# Nanobody variants against a DUF6924 domain-containing protein

The target is a DUF6924 domain-containing protein from Actinomycetes.

Target sequence: MDRLPEGSGAVVIRTDFTDERAWDQLRTYMDSYAPEGLLVDVRTVDDPRNQGMTTGQLRSLVPDRAEYPYLAVADSGTFASHLAARDRTLLVVDLDEEGPGEVFRAVASSLAEIDANLSLANTDFGDYVEGVGHDGVYRGLEGM

Starting nanobody, numbered sequentially along the chain: EVQLVESGGGLVQAGGSLRLSCVASGITEGLYIVAWYRQPPGNERDWVATIRGEKLNYADSVKGRFTVSRDNAKNTLYLQMNSLEPEDTATYYCWDLERGIWGQGTLVTVSS

In silico complex, binder last:
């Protein structure tokens, strides 16, 4: 299993390989999504050897000298429903070594906002965890 | 391979009680962030309750009537449903948010 790419920007790791068409649509959406000028350089890890990996196993892919504030994961929940790419969910994983190892689930359309705020330390990871809707999914302000 | 299987659904009269179970197989770390959802006939899936670590949250429509709990020694999530009403009729699903896995559902029918 290869280590995650070094450098900056959002990283989306695929752990479910059951629906290639949905994945291709999601990847295309993330490559072209730039609402209100919030461009995010989304890098994807599309390695079938990652099928079914847990968050603990995924953390082992982080390079020793890389500083990732979070990981985004396209998992079985991402592909479980027939949804448009913007509405598919990603698991967002806290990589702060001093934190409690929290996760939250968010719609793909909110990834650019999440990346911007977490990378600049404008928002704590815990604020996102508390900001998920009653259904356990963060949808940004429009989900309120 | 991780799988979730719900059970305990059935037909019950209004005012009655049921206890649903969701058993996880193929895991060793336990269930940390798990939830119950329900899908009423002809409608979209709605959230019912979530356990995140030790924190419990409930939809307003079920507060005081439903209790969610977890037994990580058995990898099982429970939903105790009391004071059932016809509006609680739905297929109930468990959801492991961290692993992104849904169960297949168990039908609850509440008759008036």
């Amino acid at each position: 299993m290869d280590r995650l790419p070094e450098g900056s920007g959002a990283v989306v790791i695929r752990t479910d390989f059951t629906d290639e068409r949905a994945w291709d649509q999601l990847r295309t959406y993330m490559d072209s999504y730039a609402p209100e000028g919030l461009l995010v350089d989304v890098r994807t890890v599309d390695d079938p050897r990652n099928q079914g990996m847990t968050t603990g196993q995924l953390r082992s892919l982080v390079p020793d000298r890389a500083e990732y504030p979070y990981l985004a994961v396209a998992d079985s929940g991402t592909f479980a429903s027939h949804l448009a790419a913007r509405d598919r969910t990603l698991l967002v994983v806290d990589l702060d070594e001093e934190g409690p190892g929290e996760v939250f689930r968010a719609v793909a359309s909110s990834l650019a906002e999440i990346d911007a705020n977490l990378s600049l330390a404008n928002t704590d990871f815990g604020d996102y965890v508390e900001g998920v809707g009653h259904d356990g999914v963060y949808r940004g302000l429009e989900g309120m | 391979e991780v799988q979730l299987v719900e059970s305990g659904g059935g037909l019950v009269q209004a005012g009655g009680s049921l206890r649903l179970s969701c058993v996880a197989s193929g895991i060793t770390e336990g269930l940390y962030i798990v939830a119950w959802y329900r899908q009423p006939p002809g409608n979209e899936r709605d959230w019912v309750a979530t356990i995140r670590g030790e924190k419990l949250n409930y939809a307003d429509s079920v507060k005081g009537r439903f209790t969610v709990s977890r037994d990580n020694a058995k990898n099982t999530l429970y939903l105790q449903m009391n004071s059932l009403e016809p509006e609680d009729t739905a297929t109930y699903y468990c959801w492991d948010l961290e692993r992104g896995i849904w169960g297949q559902g168990t039908l609850v029918t509440v008759s008036s």

Every outcome here is a prediction drawn from a modeled interface, so structures and binding alike are computed, not measured.

## 1. R99K and G100N

The starting nanobody, the first parent, has no reliable pose, so its CDR3 residues Arg99 and Gly100 have no known partners. What happens when they become lysine and asparagine?

Prediction: The variant ranks lower. It keeps the positive charge and adds a polar side chain, but it also lacks a reliable pose, so contacts cannot explain the drop.

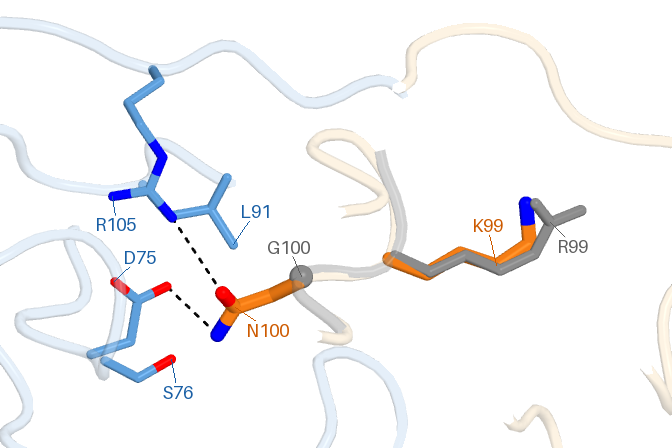
R99K and G100N near target Asp75, Ser76 and Arg105, with the parent laid onto the variant's pose, old side chains in gray, new ones in orange and target residues in blue. In every panel, a dashed line is a polar contact in that particular model; the description keeps to bonds found in a majority of the models.

## 2. Y32R and E98S

Tyr32 in CDR1 and Glu98 in CDR3 likewise have no established contacts. How does the nanobody fare with arginine and serine, which make it more positive?

Prediction: The calculation disfavors the pair. The pose stays uncertain, and neither mutation can be singled out.

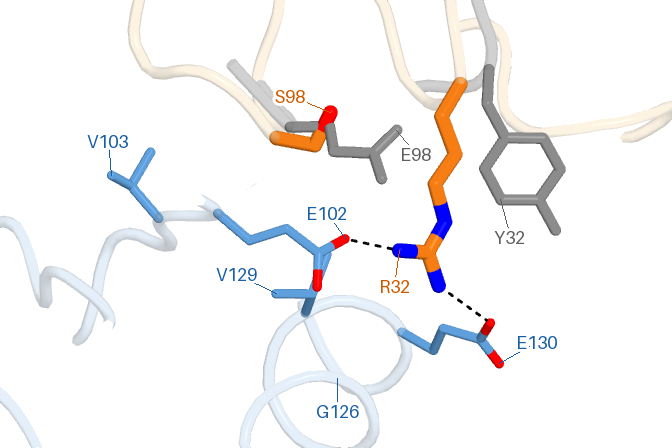
Y32R and E98S near target Glu102, Val103 and Glu130, with the parent laid onto the variant's pose.

## 3. E98L

What if the parent's Glu98 alone changes, giving up its negative charge for the hydrophobic side chain of leucine?

Prediction: This variant is expected to be a weaker binder. No dependable interface emerges to show why.

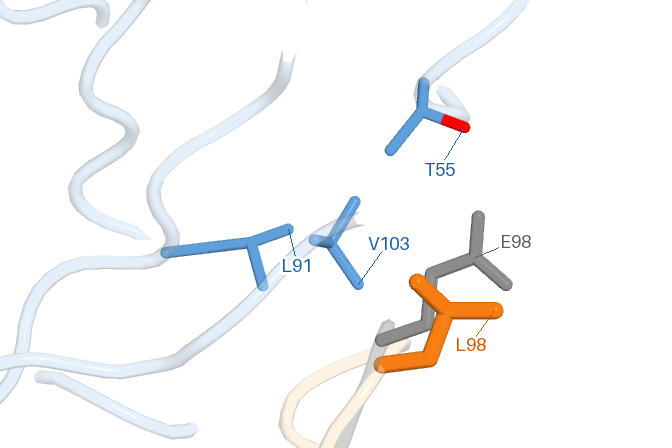
E98L with target Thr55, Leu91 and Val103.

## 4. G100Q

Gly100, still without a known partner, lends flexibility to CDR3. What does a long, polar glutamine do in its place?

Prediction: The mutation is computed to be unfavorable. Glutamine may restrict the loop's shape, but without a settled pose that is conjecture.

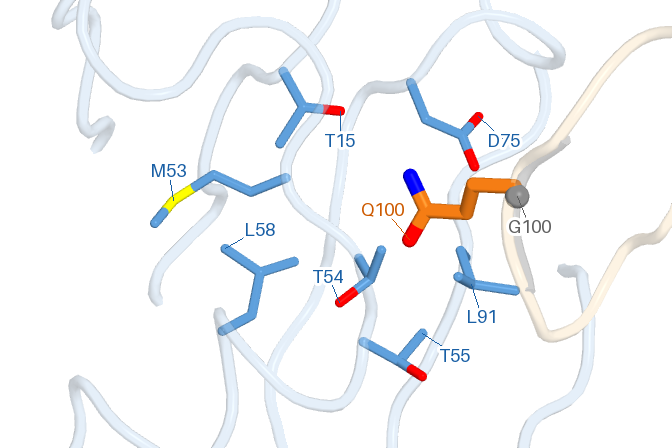
G100Q near target Thr54, Thr55 and Asp75, with the parent laid onto the variant's pose.

## 5. L97R

Leu97 is a hydrophobic CDR3 residue with no defined contact in the parent. How does a charged arginine compare?

Prediction: Arginine ranks lower. The nanobody's placement remains unresolved, leaving no structural explanation, and the starting sequence is still the parent.

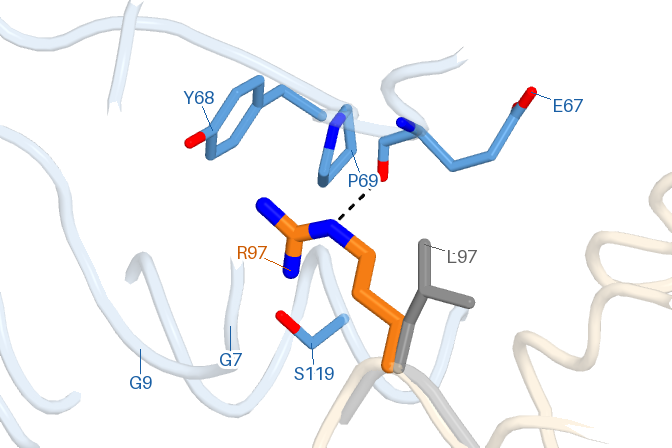
L97R near target Glu67, Tyr68 and Pro69, with the parent laid onto the variant's pose.

## 6. I33Y

Ile33 in CDR1 has no assignable contacts either. What follows when its branched side chain becomes an aromatic ring tipped with a hydroxyl?

Prediction: The variant is expected to be a much stronger binder, and it now has a well-defined pose. Tyr33 lies against Val103 and Phe104 in a target strand and Gly136 in a target loop, and it hydrogen-bonds to the backbone of Arg105 and Gly136. Tyrosine probably anchors the nanobody by offering both a broad packing surface and a polar tip, which isoleucine cannot. I33Y is carried forward.

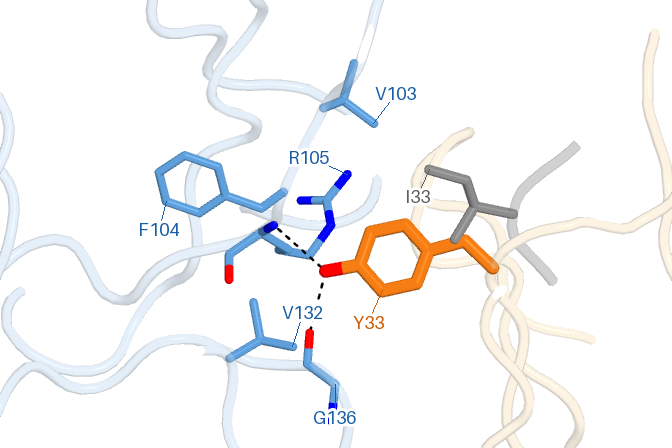
I33Y with target Val103, Phe104, Arg105 and Gly136.

## 7. Y33Q and R52W

Tyr33 bridges the target's strand and loop. Arg52 in CDR2 forms a salt bridge with target Glu102, hydrogen-bonds to the Val103 backbone and rests on Val129. What is the effect of glutamine at 33 and tryptophan at 52?

Prediction: The pair is strongly disfavored by the calculation, and the defined pose disappears. Glutamine lacks the ring and tryptophan lacks the charge, so either or both could be responsible.

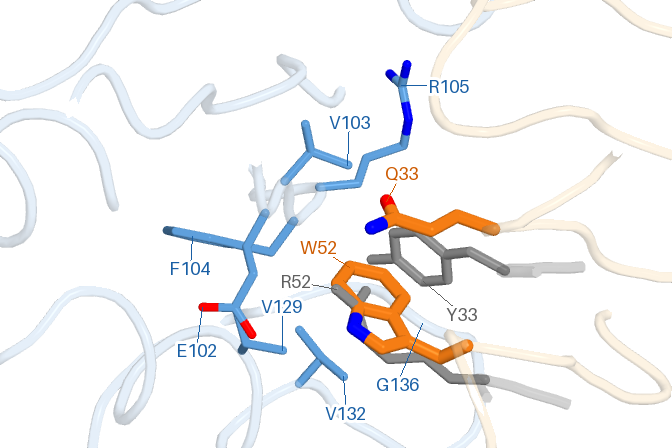
Y33Q and R52W with target Glu102, Val103, Phe104, Arg105 and Gly136.

## 8. G100S

In the parent, Gly100 makes a backbone-to-backbone hydrogen bond with Gly77 in a target helix. How does a small serine side chain affect the design?

Prediction: Serine ranks far lower and leaves no reliable pose. The close approach of the two backbones may allow no room for a side chain, or may need a conformation that only glycine adopts easily.

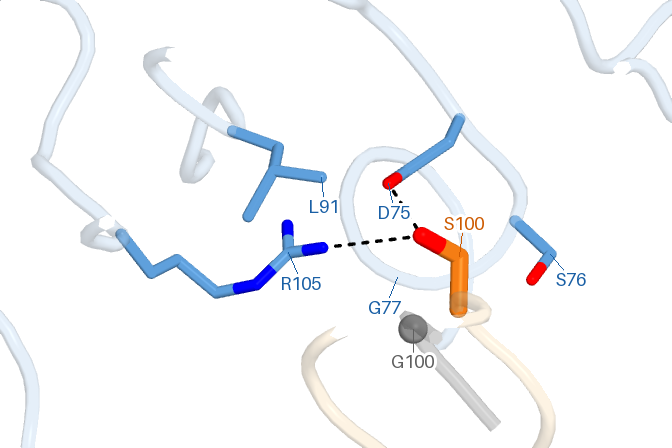
G100S with target Asp75, Ser76 and Gly77.

## 9. R52M and G100Q

Arg52 pairs with target Glu102 and touches Val103 and Val129, while Gly100 bonds to target Gly77. What do a neutral methionine at 52 and a glutamine at 100 bring?

Prediction: Together they are computed to be highly unfavorable, with no trustworthy pose. This fits the earlier results for replacing Gly100, but the arginine is removed too, and the two effects cannot be separated.

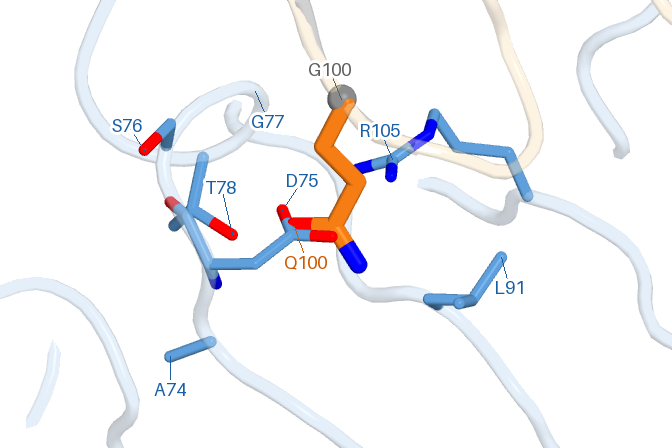
G100Q near target Ser76, Gly77 and Thr78, with the variant laid onto the parent's pose.

## 10. I101T

Ile101 follows Gly100 in CDR3 and has no persistent contact with the target. What changes with threonine, which is also branched but smaller and polar?

Prediction: The calculation favors threonine. Thr101 only grazes target Ser76, but the backbone of neighboring Gly100 gains a hydrogen bond to that serine. The benefit may therefore be indirect, with the loop settling better against the helix. The parent now carries I33Y and I101T.

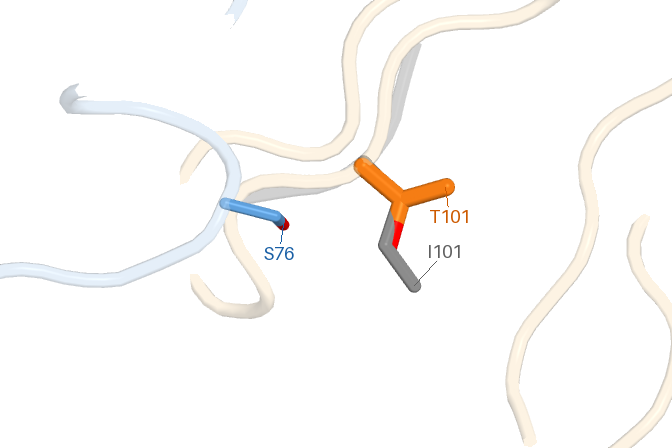
I101T with target Ser76.

## 11. R52M

In this parent, Arg52 retains its salt bridge to target Glu102 and its hydrogen bond to the Val103 backbone. What does methionine do as the sole mutation?

Prediction: A much weaker binder is expected. Met52 lies against target Gly136 and makes neither polar interaction. Tyr33 also loses its packing on Phe104 and both backbone hydrogen bonds, which a new bond from the nanobody's Glu98 to target Thr55 does not offset. In this sequence, replacing the arginine seems to unseat the tyrosine.

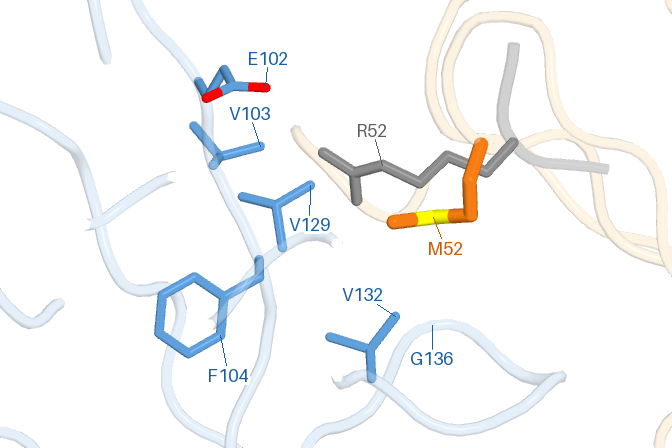
R52M with target Glu102, Val103, Phe104 and Gly136.

## 12. Y33F

Tyr33 contacts target Val103, Phe104 and Gly136 and hydrogen-bonds to the backbone of Arg105 and Gly136. What happens with phenylalanine, the same ring without the hydroxyl?

Prediction: The variant ranks far below the parent. Phe33 keeps only the contact with Gly136, losing both hydrogen bonds and the packing along the strand. The hydroxyl apparently holds the ring in position as well as bonding to the target.

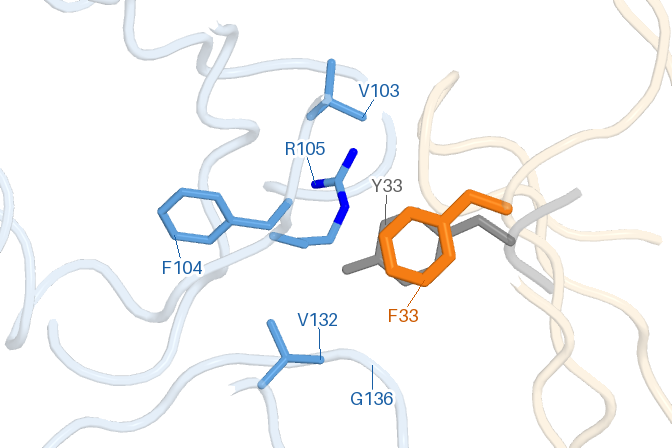
Y33F with target Val103, Phe104, Arg105 and Gly136.

## 13. T50D and R52D

Thr50 in CDR2 sits against target Asp135 and hydrogen-bonds to the backbone of His134 and Asp135. Arg52 engages target Glu102 and Val103. How do two aspartates fare here?

Prediction: They are heavily disfavored by the calculation, and the pose becomes uncertain. Repulsion is a plausible cause, since the new negative charges would face Asp135 and Glu102, though the share of each mutation is unknown.

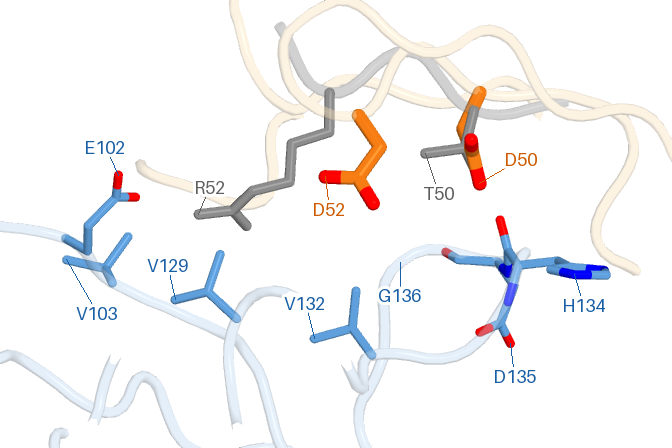
T50D and R52D near target Glu102, His134 and Asp135, with the variant laid onto the parent's pose.

## 14. W95Y and L97R

In CDR3, Trp95 lies against target Arg105 and Val137. Leu97 contacts Arg105 and Gly136, and its backbone hydrogen-bonds to Arg105. What comes of a smaller ring at 95 and a positive charge at 97?

Prediction: The combination is computed to be very unfavorable and has no dependable pose. Tyrosine may cover less of Arg105, and the new arginine may be repelled by it, but this variant cannot distinguish those explanations.

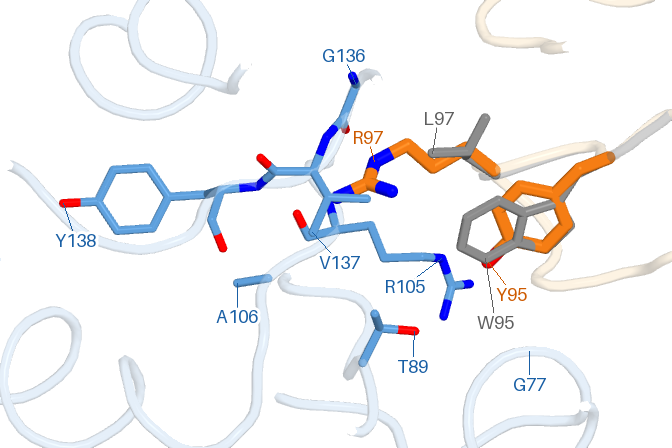
W95Y and L97R near target Arg105, Gly136 and Val137, with the variant laid onto the parent's pose.

## 15. R52Y

Arg52 reaches target Glu102 and the Val103 backbone with a long, charged side chain. How does an aromatic tyrosine compare?

Prediction: Tyrosine ranks much lower, and the nanobody no longer has a clear placement. It cannot form the salt bridge, and its rigid ring may fit poorly where a flexible chain lay.

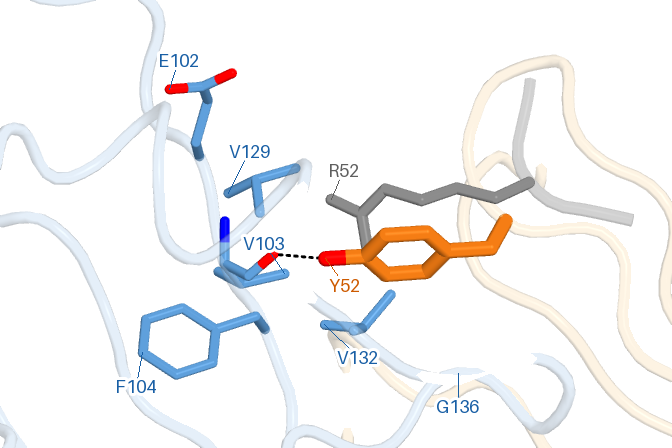
R52Y with target Glu102, Val103 and Val129.

## 16. R52M and L56K

Arg52 has its two polar links to target Glu102 and Val103, whereas Leu56, also in CDR2, makes no lasting target contact. What results from methionine at 52 together with lysine at 56?

Prediction: The variant is expected to be a stronger binder. Met52 now rests on target Val132, and the nanobody's Asn57 gains a hydrogen bond to the His134 backbone.

R52M alone ranks far below this same parent, so L56K makes the difference when methionine is present. Lys56 has no lasting contact, however, so the contacts do not explain how. It may shift CDR2 or restore the positive charge lost with Arg52, and it is not tested alone. Both mutations join I33Y and I101T in the parent.

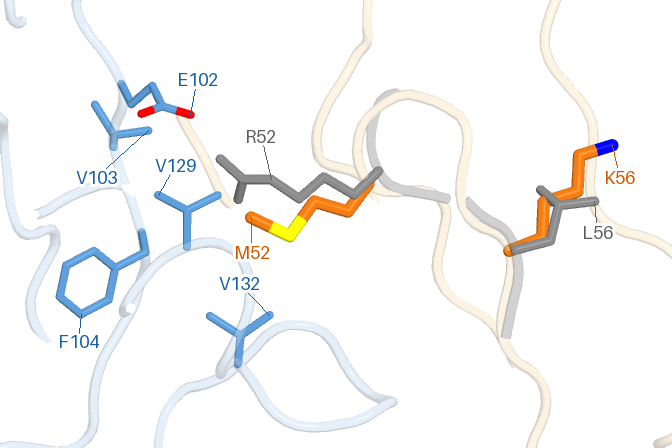
R52M and L56K with target Glu102, Val103 and Val132.

## 17. T50Y and G100I

Thr50 touches target Asp135 and bonds to its backbone, while the Gly100 backbone bonds to target Ser76 and Gly77. What is the effect of larger side chains at both positions?

Prediction: The calculation strongly disfavors the variant, which has no reliable pose. Both original residues sit close to the target, so crowding is plausible at either site. The result agrees with the other Gly100 replacements and says little about Tyr50 by itself.

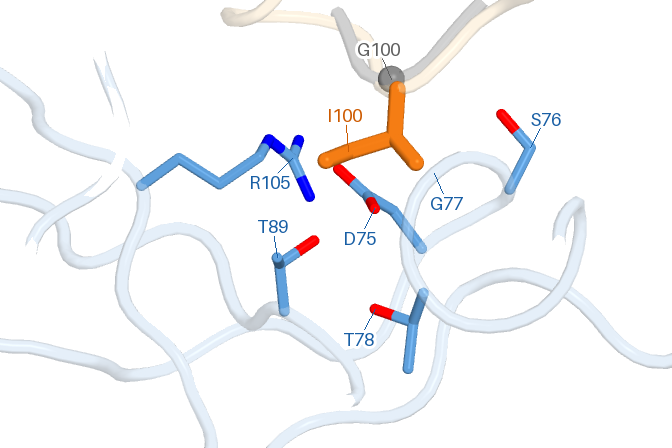
G100I near target Ser76, Gly77 and Thr78, with the variant laid onto the parent's pose.

## 18. N57G

Asn57 in CDR2 lies against target His134 and hydrogen-bonds to its backbone. What happens when glycine removes that side chain?

Prediction: The mutation is computed to be unfavorable. Gly57 only brushes His134, the hydrogen bond is gone, and the nanobody's Leu97 loses its packing on target Gly136. Asparagine probably helps steady the nanobody along this target loop. The parent is kept.

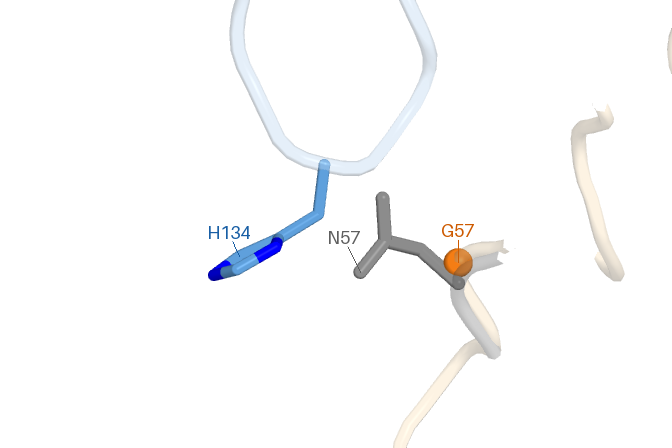
N57G with target His134.

## What the predictions favor against this target

The best design is variant 16, carrying I33Y, R52M, L56K and I101T. It ranks far higher than the start, and its interface is modeled with confidence.

Final sequence: EVQLVESGGGLVQAGGSLRLSCVASGITEGLYYVAWYRQPPGNERDWVATIMGEKKNYADSVKGRFTVSRDNAKNTLYLQMNSLEPEDTATYYCWDLERGTWGQGTLVTVSS

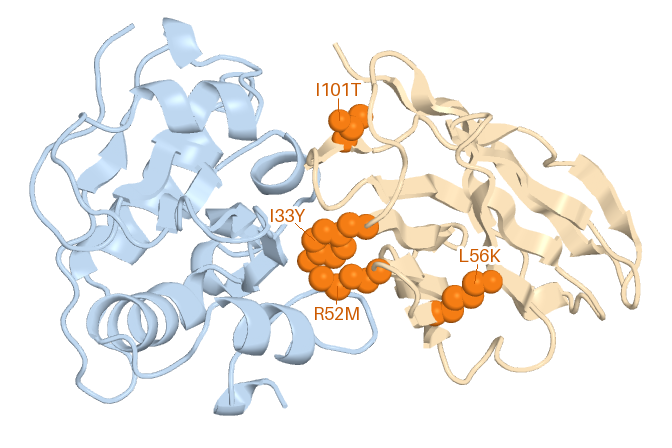
The whole final complex, with the target in pale blue, the nanobody in pale orange and the side chains that differ from the start as orange spheres.

Above all, the predictions favor tyrosine at nanobody position 33. Its ring covers target Val103, Phe104 and Gly136, and its hydroxyl reaches the backbone of Arg105 and Gly136. Neither isoleucine nor phenylalanine comes close. Beside it, the nanobody's Trp95 and Leu97 provide nonpolar surface against target Arg105.

Along the target loop from Val132 to Gly136, the predictions favor compact polar side chains that bond to the backbone: Thr50 at target Asp135 and Asn57 at target His134. Framework Trp47 packs against both of those residues, though it is never varied. Position 52 depends on context. Arginine pairs with target Glu102, while methionine on target Val132 is favored only in the company of Lys56.

At the target helix, the preference is for glycine at nanobody position 100, whose backbone bonds to Ser76 and Gly77, with threonine over isoleucine at 101. Framework Trp102, also never varied, adds a contact with target Ala80.

The calculations argue against removing the Tyr33 hydroxyl, placing a side chain at 100, trimming Asn57 to glycine, or putting tyrosine or an unaccompanied methionine at 52. On less direct evidence, mostly from paired mutations, they also discourage acidic residues at 50 and 52, bulk at 50 and arginine at 97.